# Recognition of UPF0225 protein Rfer_3964 by a nanobody

Target sequence: MKKNLHPARAACPCDSGETYGNCCGPWHAGLADGVYAPTPEALMRSRYSAYVLGLIDYLLATWHPSTSPGELELPPLKWLGLELRHAQATGEAGVVEFVARYRENGRAGRMHETSRFVREDGRWYYIDGVLAQDDTQA

Starting nanobody (VHH) sequence: QVQLQESGGGLVQAGGSLRLSCAASGTTVKFQNMGWYRQAPGKERELVAGIYPMGAIKYADSVKSRFTISRDNAKNTVYLQMNSLKPEDTAVYYCAAQDPRGKDWDYWGQGTQVTVSS

Predicted structure:
Amino acid sequence: MKKNLHPARAACPCDSGETYGNCCGPWHAGLADGVYAPTPEALMRSRYSAYVLGLIDYLLATWHPSTSPGELELPPLKWLGLELRHAQATGEAGVVEFVARYRENGRAGRMHETSRFVREDGRWYYIDGVLAQDDTQA
Amino acid sequence: QVQLQESGGGLVQAGGSLRLSCAASGTTVKFQNMGWYRQAPGKERELVAGIYPMGAIKYADSVKSRFTISRDNAKNTVYLQMNSLKPEDTAVYYCAAQDPRGKDWDYWGQGTQVTVSS
């Protein structure tokens, strides 16, 4: 009964405003069957949801081999929300800028990242990203 | 140009603790992928701990539960808290960072010696 913490009819963790079953769920469930997130944005949202849900195999499978740690564990963070700022795909390259909010040991934090993606063999992979400077000089 | 500077190494008795720090300078780039490697005499350099996007973490099996990697994004600094140290943890510890555009670890510090006496 309670094997999945996020049923298809619940709100998707990625804050798209869609249900899990109409947003990230199909990508999580379909990976082994060759059903892949179709855009850098969809992949980024599905990876965020995977961080929330602890789906480590999904994170590793969607990580580009050149940058993947090969194995990982997740820190005790509570993800509080995702705000997408910009997403663009140009040919086989993709970029997504987002802000993720979290709580760690009772303290709020935020992560502002611009992530790079590449499409290889008909599917998108996460490569890496750059954290934004908090104190940007005008 | 880009320089990684380790600190916090030294001599400590078995069972003790040390906290290593690594600060990146000479760049405005804030590295997402940073890590600690170590090399004991006569052995190959091995990953000790790595920190990745969204706080994802990898530890070598030999240090799990004893070592904790963390970072201060505002200072472009990564830390390694080493607890319950054993003589086999004796090594030179290196900080490494990956260029966001690169495919391998592009930057390395000069290393800091950690010696654990029995």
């Amino acid at each position: 009964m309670k094997k999945n913490l996020h049923p298809a009819r619940a709100a998707c963790p990625c804050d798209s405003g869609e249900t899990y079953g109409n947003c990230c769920g199909p990508w999580h469930a379909g990976l082994a069957d060759g059903v892949y997130a179709p855009t850098p944005e969809a992949l980024m949202r599905s990876r965020y949801s995977a961080y929330v849900l602890g789906l480590i195999d999904y994170l590793l499978a969607t990580w580009h081999p050149s940058t993947s740690p090969g194995e990982l564990e997740l820190p005790p963070l509570k993800w509080l929300g995702l705000e997408l700022r910009h997403a663009q795909a140009t040919g086989e390259a993709g970029v997504v800028e987002f802000v993720a909010r979290y709580r760690e040991n009772g303290r709020a934090g935020r992560m502002h990242e611009t992530s790079r993606f590449v499409r290889e063999d008909g599917r998108w992979y996460y490569i890496d990203g750059v954290l934004a400077q908090d104190d940007t000089q005008a | 140009q880009v320089q990684l500077q380790e600190s916090g190494g030294g001599l400590v008795q078995a069972g003790g603790s040390l906290r290593l720090s690594c600060a990146a300078s000479g760049t405005t780039v804030k590295f997402q992928n940073m890590g600690w490697y170590r090399q004991a005499p006569g052995k190959e350099r091995e990953l000790v701990a790595g920190i990745y996007p969204m706080g994802a973490i990898k530890y070598a099996d030999s240090v799990k539960s004893r070592f904790t990697i963390s970072r201060d994004n505002a200072k472009n600094t990564v830390y390694l808290q080493m607890n319950s140290l054993k003589p086999e943890d004796t090594a030179v510890y290196y900080c490494a960072a990956q260029d966001p555009r690169g495919k391998d670890w592009d930057y390395w510090g000069q290393g800091t010696q950690v010696t654990v006496s029995s």

The target was UPF0225 protein Rfer_3964, from Pseudomonadota. Its site combined a largely aromatic patch, including Tyr48, Tyr51, Trp63, Trp79 and Phe98, with two more polar stretches: the loop from Ser66 to Glu73, and a C-terminal strand leading through Val130 and Leu131 into the tail. In the starting design, the binder's CDR2 met the patch and the loop, while CDR1 and CDR3 reached the C-terminal stretch.

All structures and outcomes described here were computed, and none was confirmed by experiment. Each design made one edit to the running best, which at first was the starting nanobody. Residues are numbered sequentially along each chain, without an antibody numbering scheme.

## CDR3 and the aromatic patch

The first design, Arg101→Tyr, altered a CDR3 residue that only grazed the target's Arg116 and Asp128. It was predicted to be deleterious. The binder could no longer be placed on the target with confidence, so no new contacts could be assigned. Arginine may have offered a loose electrostatic attraction to Asp128, although such faint contacts hardly explained the result.

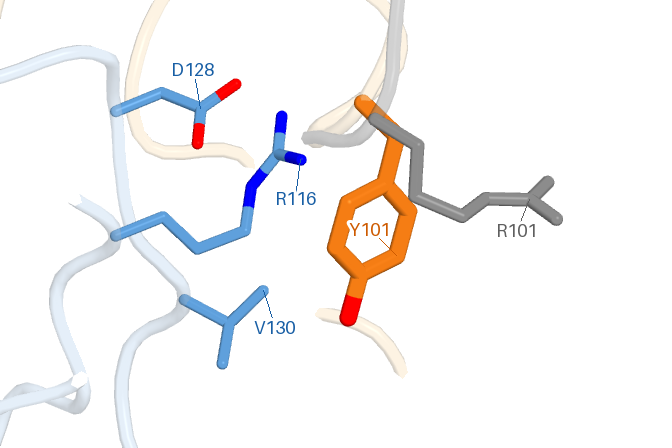
Arg101→Tyr near target Arg116, Asp128 and Val130, with the old side chain in gray, the new one in orange and the target's residues in blue. The close-ups each come from a single predicted structure, whose polar contacts are dashed; only those that persist from model to model count as bonds in the text.

In CDR2, Met54→Val replaced a side chain nestled among the target's Tyr48, Tyr51, Trp79, Phe98 and Met111. The edit was computed to be unfavorable, and no reliable binding arrangement emerged. Methionine is long and flexible, and its polarizable sulfur suits aromatic surroundings. The short, β-branched valine probably could not reach far enough to fill the same space.

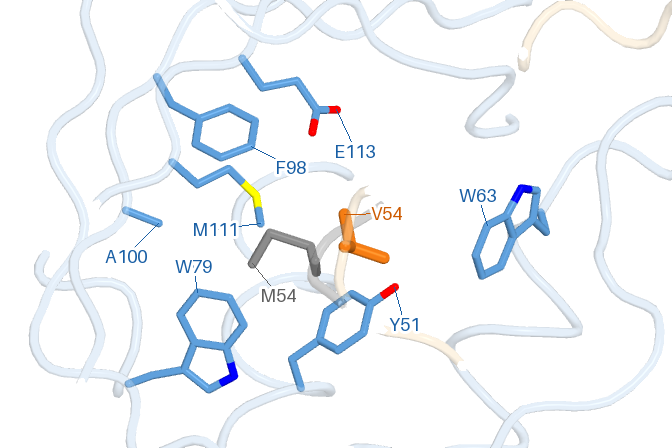
Met54→Val among target residues including Tyr51, Trp63, Trp79, Phe98 and Met111.

The binder's Pro100 rested against target Val130 and formed a backbone hydrogen bond to target Arg116. The prediction for Pro100→Val was deleterious, with the binder's position left uncertain. Valine preserved the nonpolar character, so the likelier loss was the proline ring, which restricts the backbone and may have held CDR3 in a suitable shape.

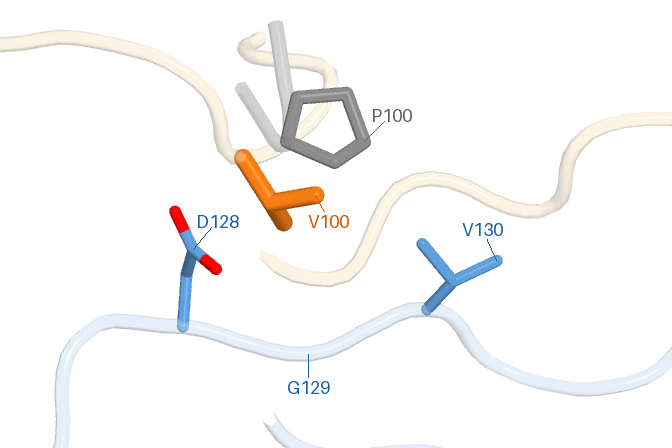
Pro100→Val beside target Asp128, Gly129 and Val130.

## The target's loop and strands

Tyr59→Thr removed a ring at the end of CDR2 that lightly brushed the target's Glu71 and Glu73. This edit was predicted to be neutral and was not kept. Threonine made no lasting contact with the target. Elsewhere, binder Gln98 gained a hydrogen bond to the backbone of target Ser66, while binder Gln32 lost its packing against target Leu131. The ring apparently contributed little in this setting.

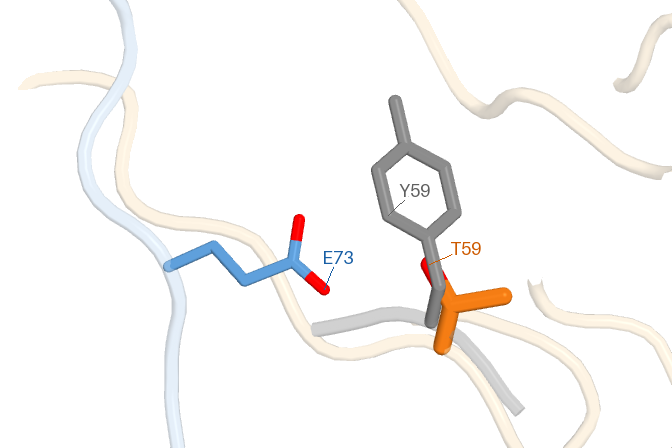
Tyr59→Thr next to target Glu73.

In CDR1, Gln32 hydrogen-bonded to the target's Glu113 and lay against that residue, Gly129 and Leu131. Gln32→Phe was computed to be unfavorable, and the modelled complex was too uncertain to interpret. Phenylalanine cannot donate a side-chain hydrogen bond, and its bulky ring may have crowded the site while depriving the carboxylate of a partner.

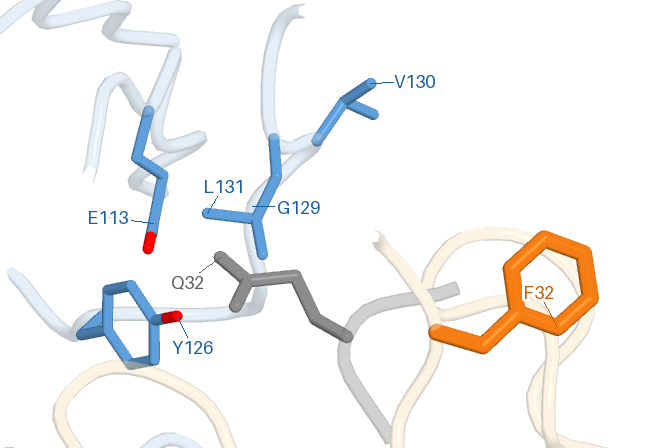
Gln32→Phe with target Glu113, Tyr126, Gly129, Val130 and Leu131.

The next design, Gly102→Tyr, changed a CDR3 residue in marginal contact with the target's Thr67 and Asp128. It was predicted to be deleterious and gave no dependable placement. The old contacts offered little explanation. Glycine can adopt backbone angles that strain other residues, and the loop may have needed that freedom.

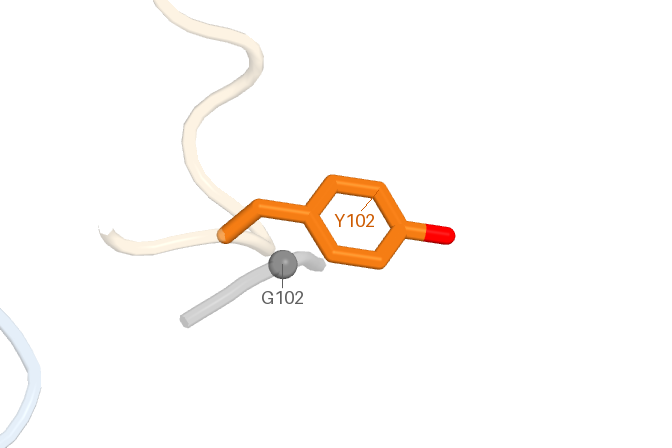
Gly102→Tyr in the binder, with no target residue close enough to be drawn.

Tyr52 of CDR2 leaned on the target's Trp63 and Pro69. Exchanging its ring for a flexible chain, Tyr52→Met, was computed to be unfavorable. The binder's orientation became doubtful. Flat aromatic rings pack well against both tryptophan and proline, and hydrophobicity alone seemed a poor substitute for that shape.

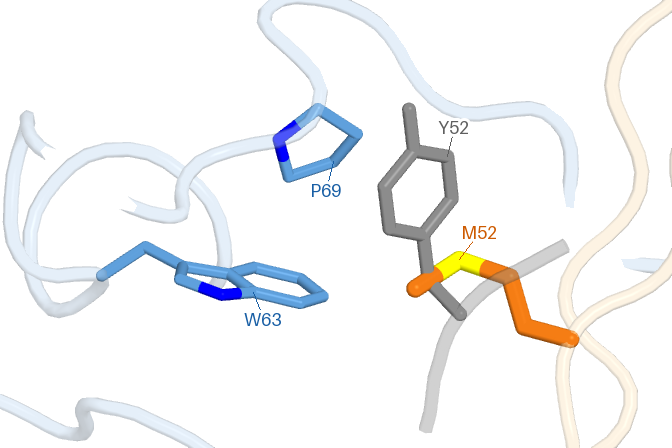
Tyr52→Met beside target Trp63 and Pro69.

Tyr52→Arg put a positive charge in place of the same ring, next to target Trp63 and Pro69. This design was also predicted to be deleterious, again without a well-defined complex. Arginine can stack on tryptophan through a cation–π interaction, but nothing indicated such a benefit here. Together, the two edits suggested that the position preferred a rigid ring to a flexible chain.

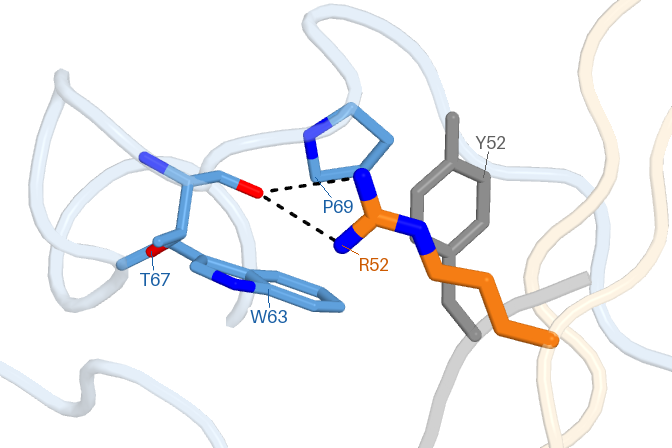
Tyr52→Arg with target Trp63, Thr67 and Pro69.

Gly55→Asp added a carboxylate to CDR2 where the glycine had only skimmed target Pro75. The computed effect was unfavorable, and no trustworthy contacts could be identified. The nearby target residues Pro75, Leu77 and Met111 were nonpolar, so aspartate would probably have had to shed water without gaining a compensating partner.

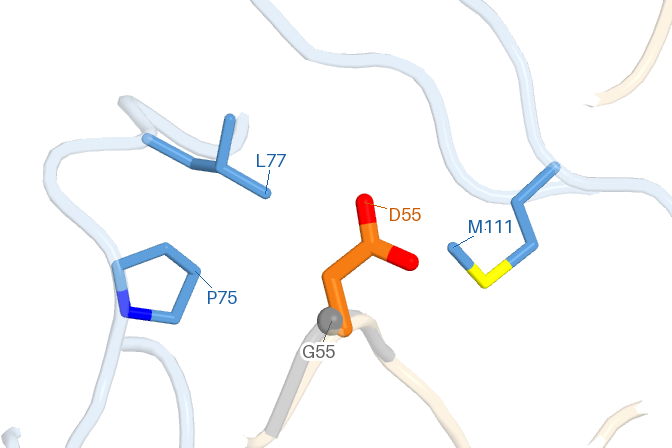
Gly55→Asp near target Pro75, Leu77 and Met111.

## CDR1 and the C-terminal stretch

With the starting nanobody still the running best, Gln32→Asn shortened by one methylene the side chain that bonded to target Glu113 and touched Gly129 and Leu131. The edit was predicted to be strongly beneficial, and this design became the running best. Asparagine retained the hydrogen bond to Glu113 and the contact with Leu131, while the binder's framework Asn73 lost its own contact with that leucine. These changes did not account for so large a gain. The shorter amide may have made the same bond with less crowding, an interpretation consistent with the phenylalanine result.

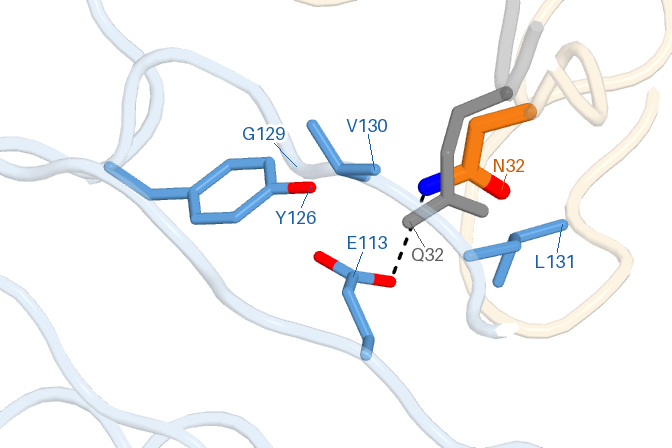
Gln32→Asn with target Glu113, Tyr126, Gly129, Val130 and Leu131.

On that background, Val29→Phe enlarged a CDR1 residue that had scarcely reached target Gln133. It was computed to be favorable and was carried forward. Phe29 packed against target Val130 and made a backbone hydrogen bond to Gln133. Binder Thr27 also gained a backbone hydrogen bond to Gln133, and binder Asn32 settled against target Gly129. The larger side chain probably helped seat the whole loop along the target's C-terminal stretch.

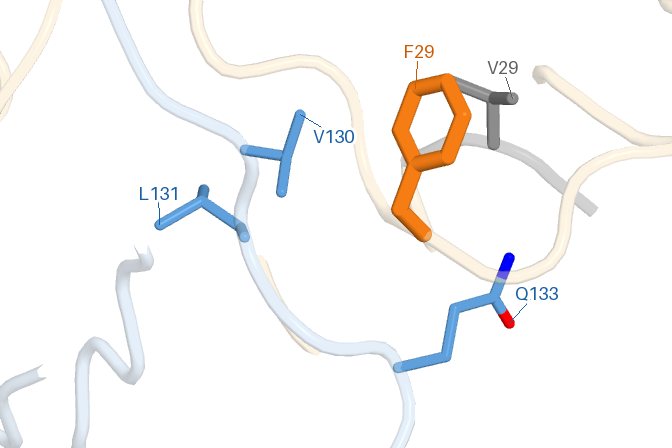
Val29→Phe alongside target Val130, Leu131 and Gln133.

## The tip and flank of CDR2

In the running best, now carrying Phe29 and Asn32, Gly55 made only glancing contact with the target's Pro75 and Met111. Gly55→Leu was predicted to be highly beneficial and gave a new running best. Leucine fitted against the target's Leu77, Tyr102 and Met111. It probably buried a nonpolar surface that glycine had left uncovered and that aspartate had suited poorly.

Contacts also shifted farther away. Binder Lys30 exchanged a hydrogen bond to the backbone of target Ala132 for a salt bridge with target Asp135, and binder Ile57 came to rest on target Glu73. Binder Asn73 lost a hydrogen bond to target Tyr102 and gained one to the backbone of target Arg110. Some of the benefit may have come from these adjustments.

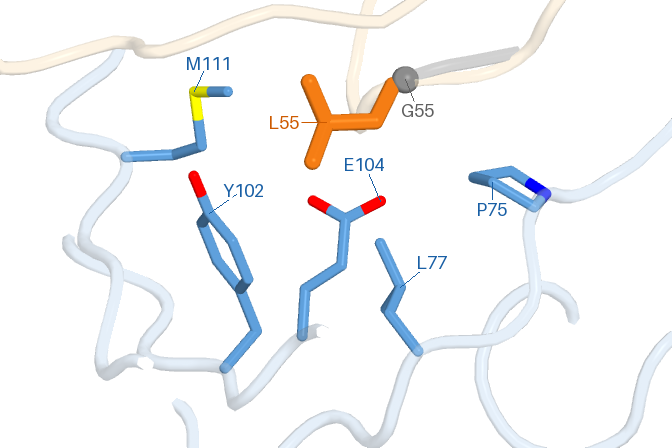
Gly55→Leu with target Pro75, Leu77, Tyr102, Glu104 and Met111.

Ile57→Ala trimmed a binder residue that both packed against target Glu73 and paired with it through a backbone-to-backbone hydrogen bond. The predicted effect was neutral, so isoleucine stayed. Alanine lost the packing but preserved the bond. Meanwhile, binder Met54 gained contact with target Ala100, and binder Asn32 lost a hydrogen bond to the backbone of target Gly129. Position 57 appeared to contribute chiefly through its main chain.

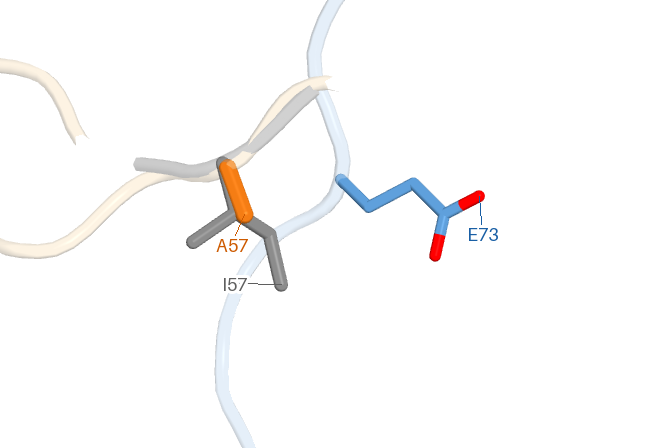
Ile57→Ala next to target Glu73.

## The edge of CDR1 and target Gln133

The binder's Thr27 engaged target Gln133 through a backbone hydrogen bond. Thr27→Met was computed to be neither favorable nor unfavorable, and it was not adopted. Methionine kept the bond and added no contact of its own, while Lys103 in CDR3 lost its packing against target Ser66. The bond seemed indifferent to which of the two side chains was present.

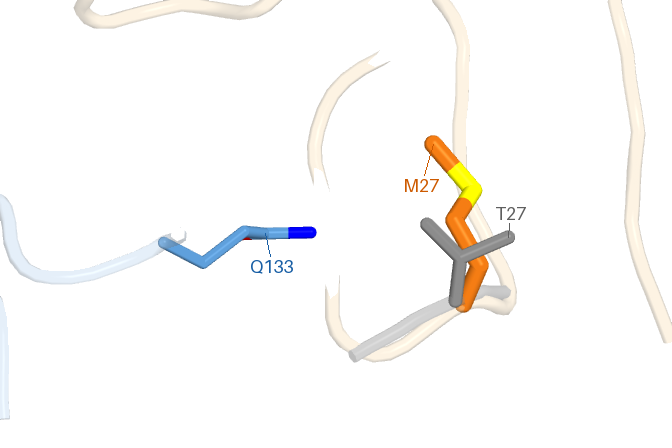
Thr27→Met near target Gln133.

Thr28→Ser removed a methyl group from the neighboring binder residue, which lay just within reach of target Gln133. The edit was predicted to be neutral, leaving the running best unchanged. Serine made the same faint contact, suggesting that the methyl group had little role in recognition.

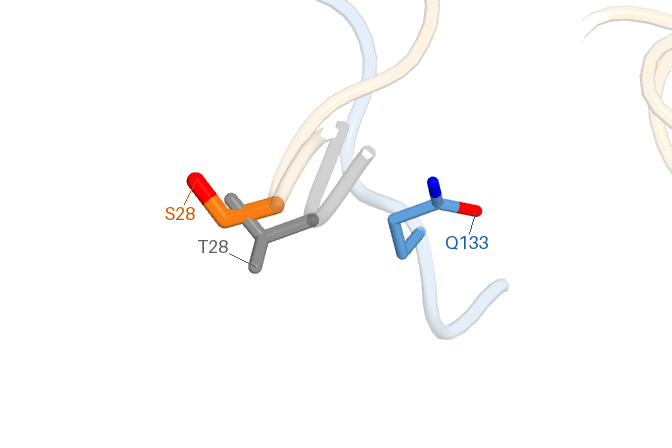
Thr28→Ser near target Gln133.

## The interface as a whole

The best design overall carried Val29→Phe, Gln32→Asn and Gly55→Leu. It was computed to be far more favorable than the starting nanobody, and its interface was modelled with confidence.

Final nanobody sequence: QVQLQESGGGLVQAGGSLRLSCAASGTTFKFNNMGWYRQAPGKERELVAGIYPMLAIKYADSVKSRFTISRDNAKNTVYLQMNSLKPEDTAVYYCAAQDPRGKDWDYWGQGTQVTVSS

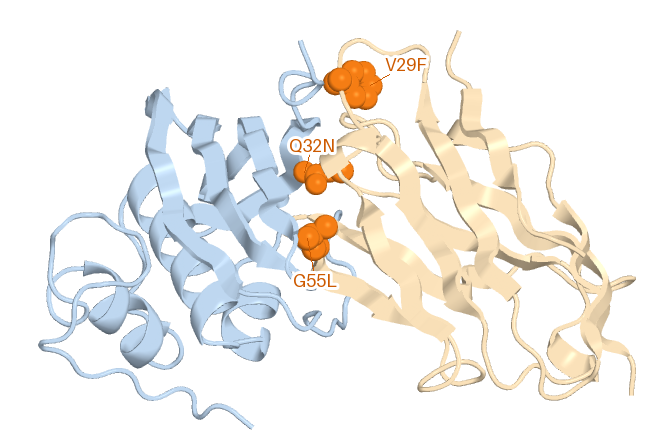
The whole final complex, with the target in pale blue, the binder in pale orange and the side chains from Val29→Phe, Gln32→Asn and Gly55→Leu as orange spheres.

The predictions favored a binder that presented a hydrophobic CDR2 to this target. Its central elements were a long, flexible Met54 in the aromatic patch and a nonpolar Leu55 against target Leu77, Tyr102 and Met111. Beside them, the ring of binder Tyr52 lay on target Pro69, and the backbone at binder position 57 paired with target Glu73.

In CDR1, the predictions favored a short amide at position 32, hydrogen-bonded to target Glu113, and phenylalanine over valine at position 29, although that ring's packing on target Val130 did not persist in the final complex. Salt bridges joined binder Lys30 to target Asp135 and binder Asp72 to target Arg107, but no edit tested their importance. In CDR3, Pro100, Arg101 and Gly102 were each preferred to the one alternative tried.

Binder positions 27, 28, 57 and 59 tolerated their edits without predicted gain. Beyond the CDR3 edits, the predictions argued against a short, branched residue at 54, a negative charge at 55, a bulky nonpolar ring at 32 and a flexible chain in place of the ring at 52.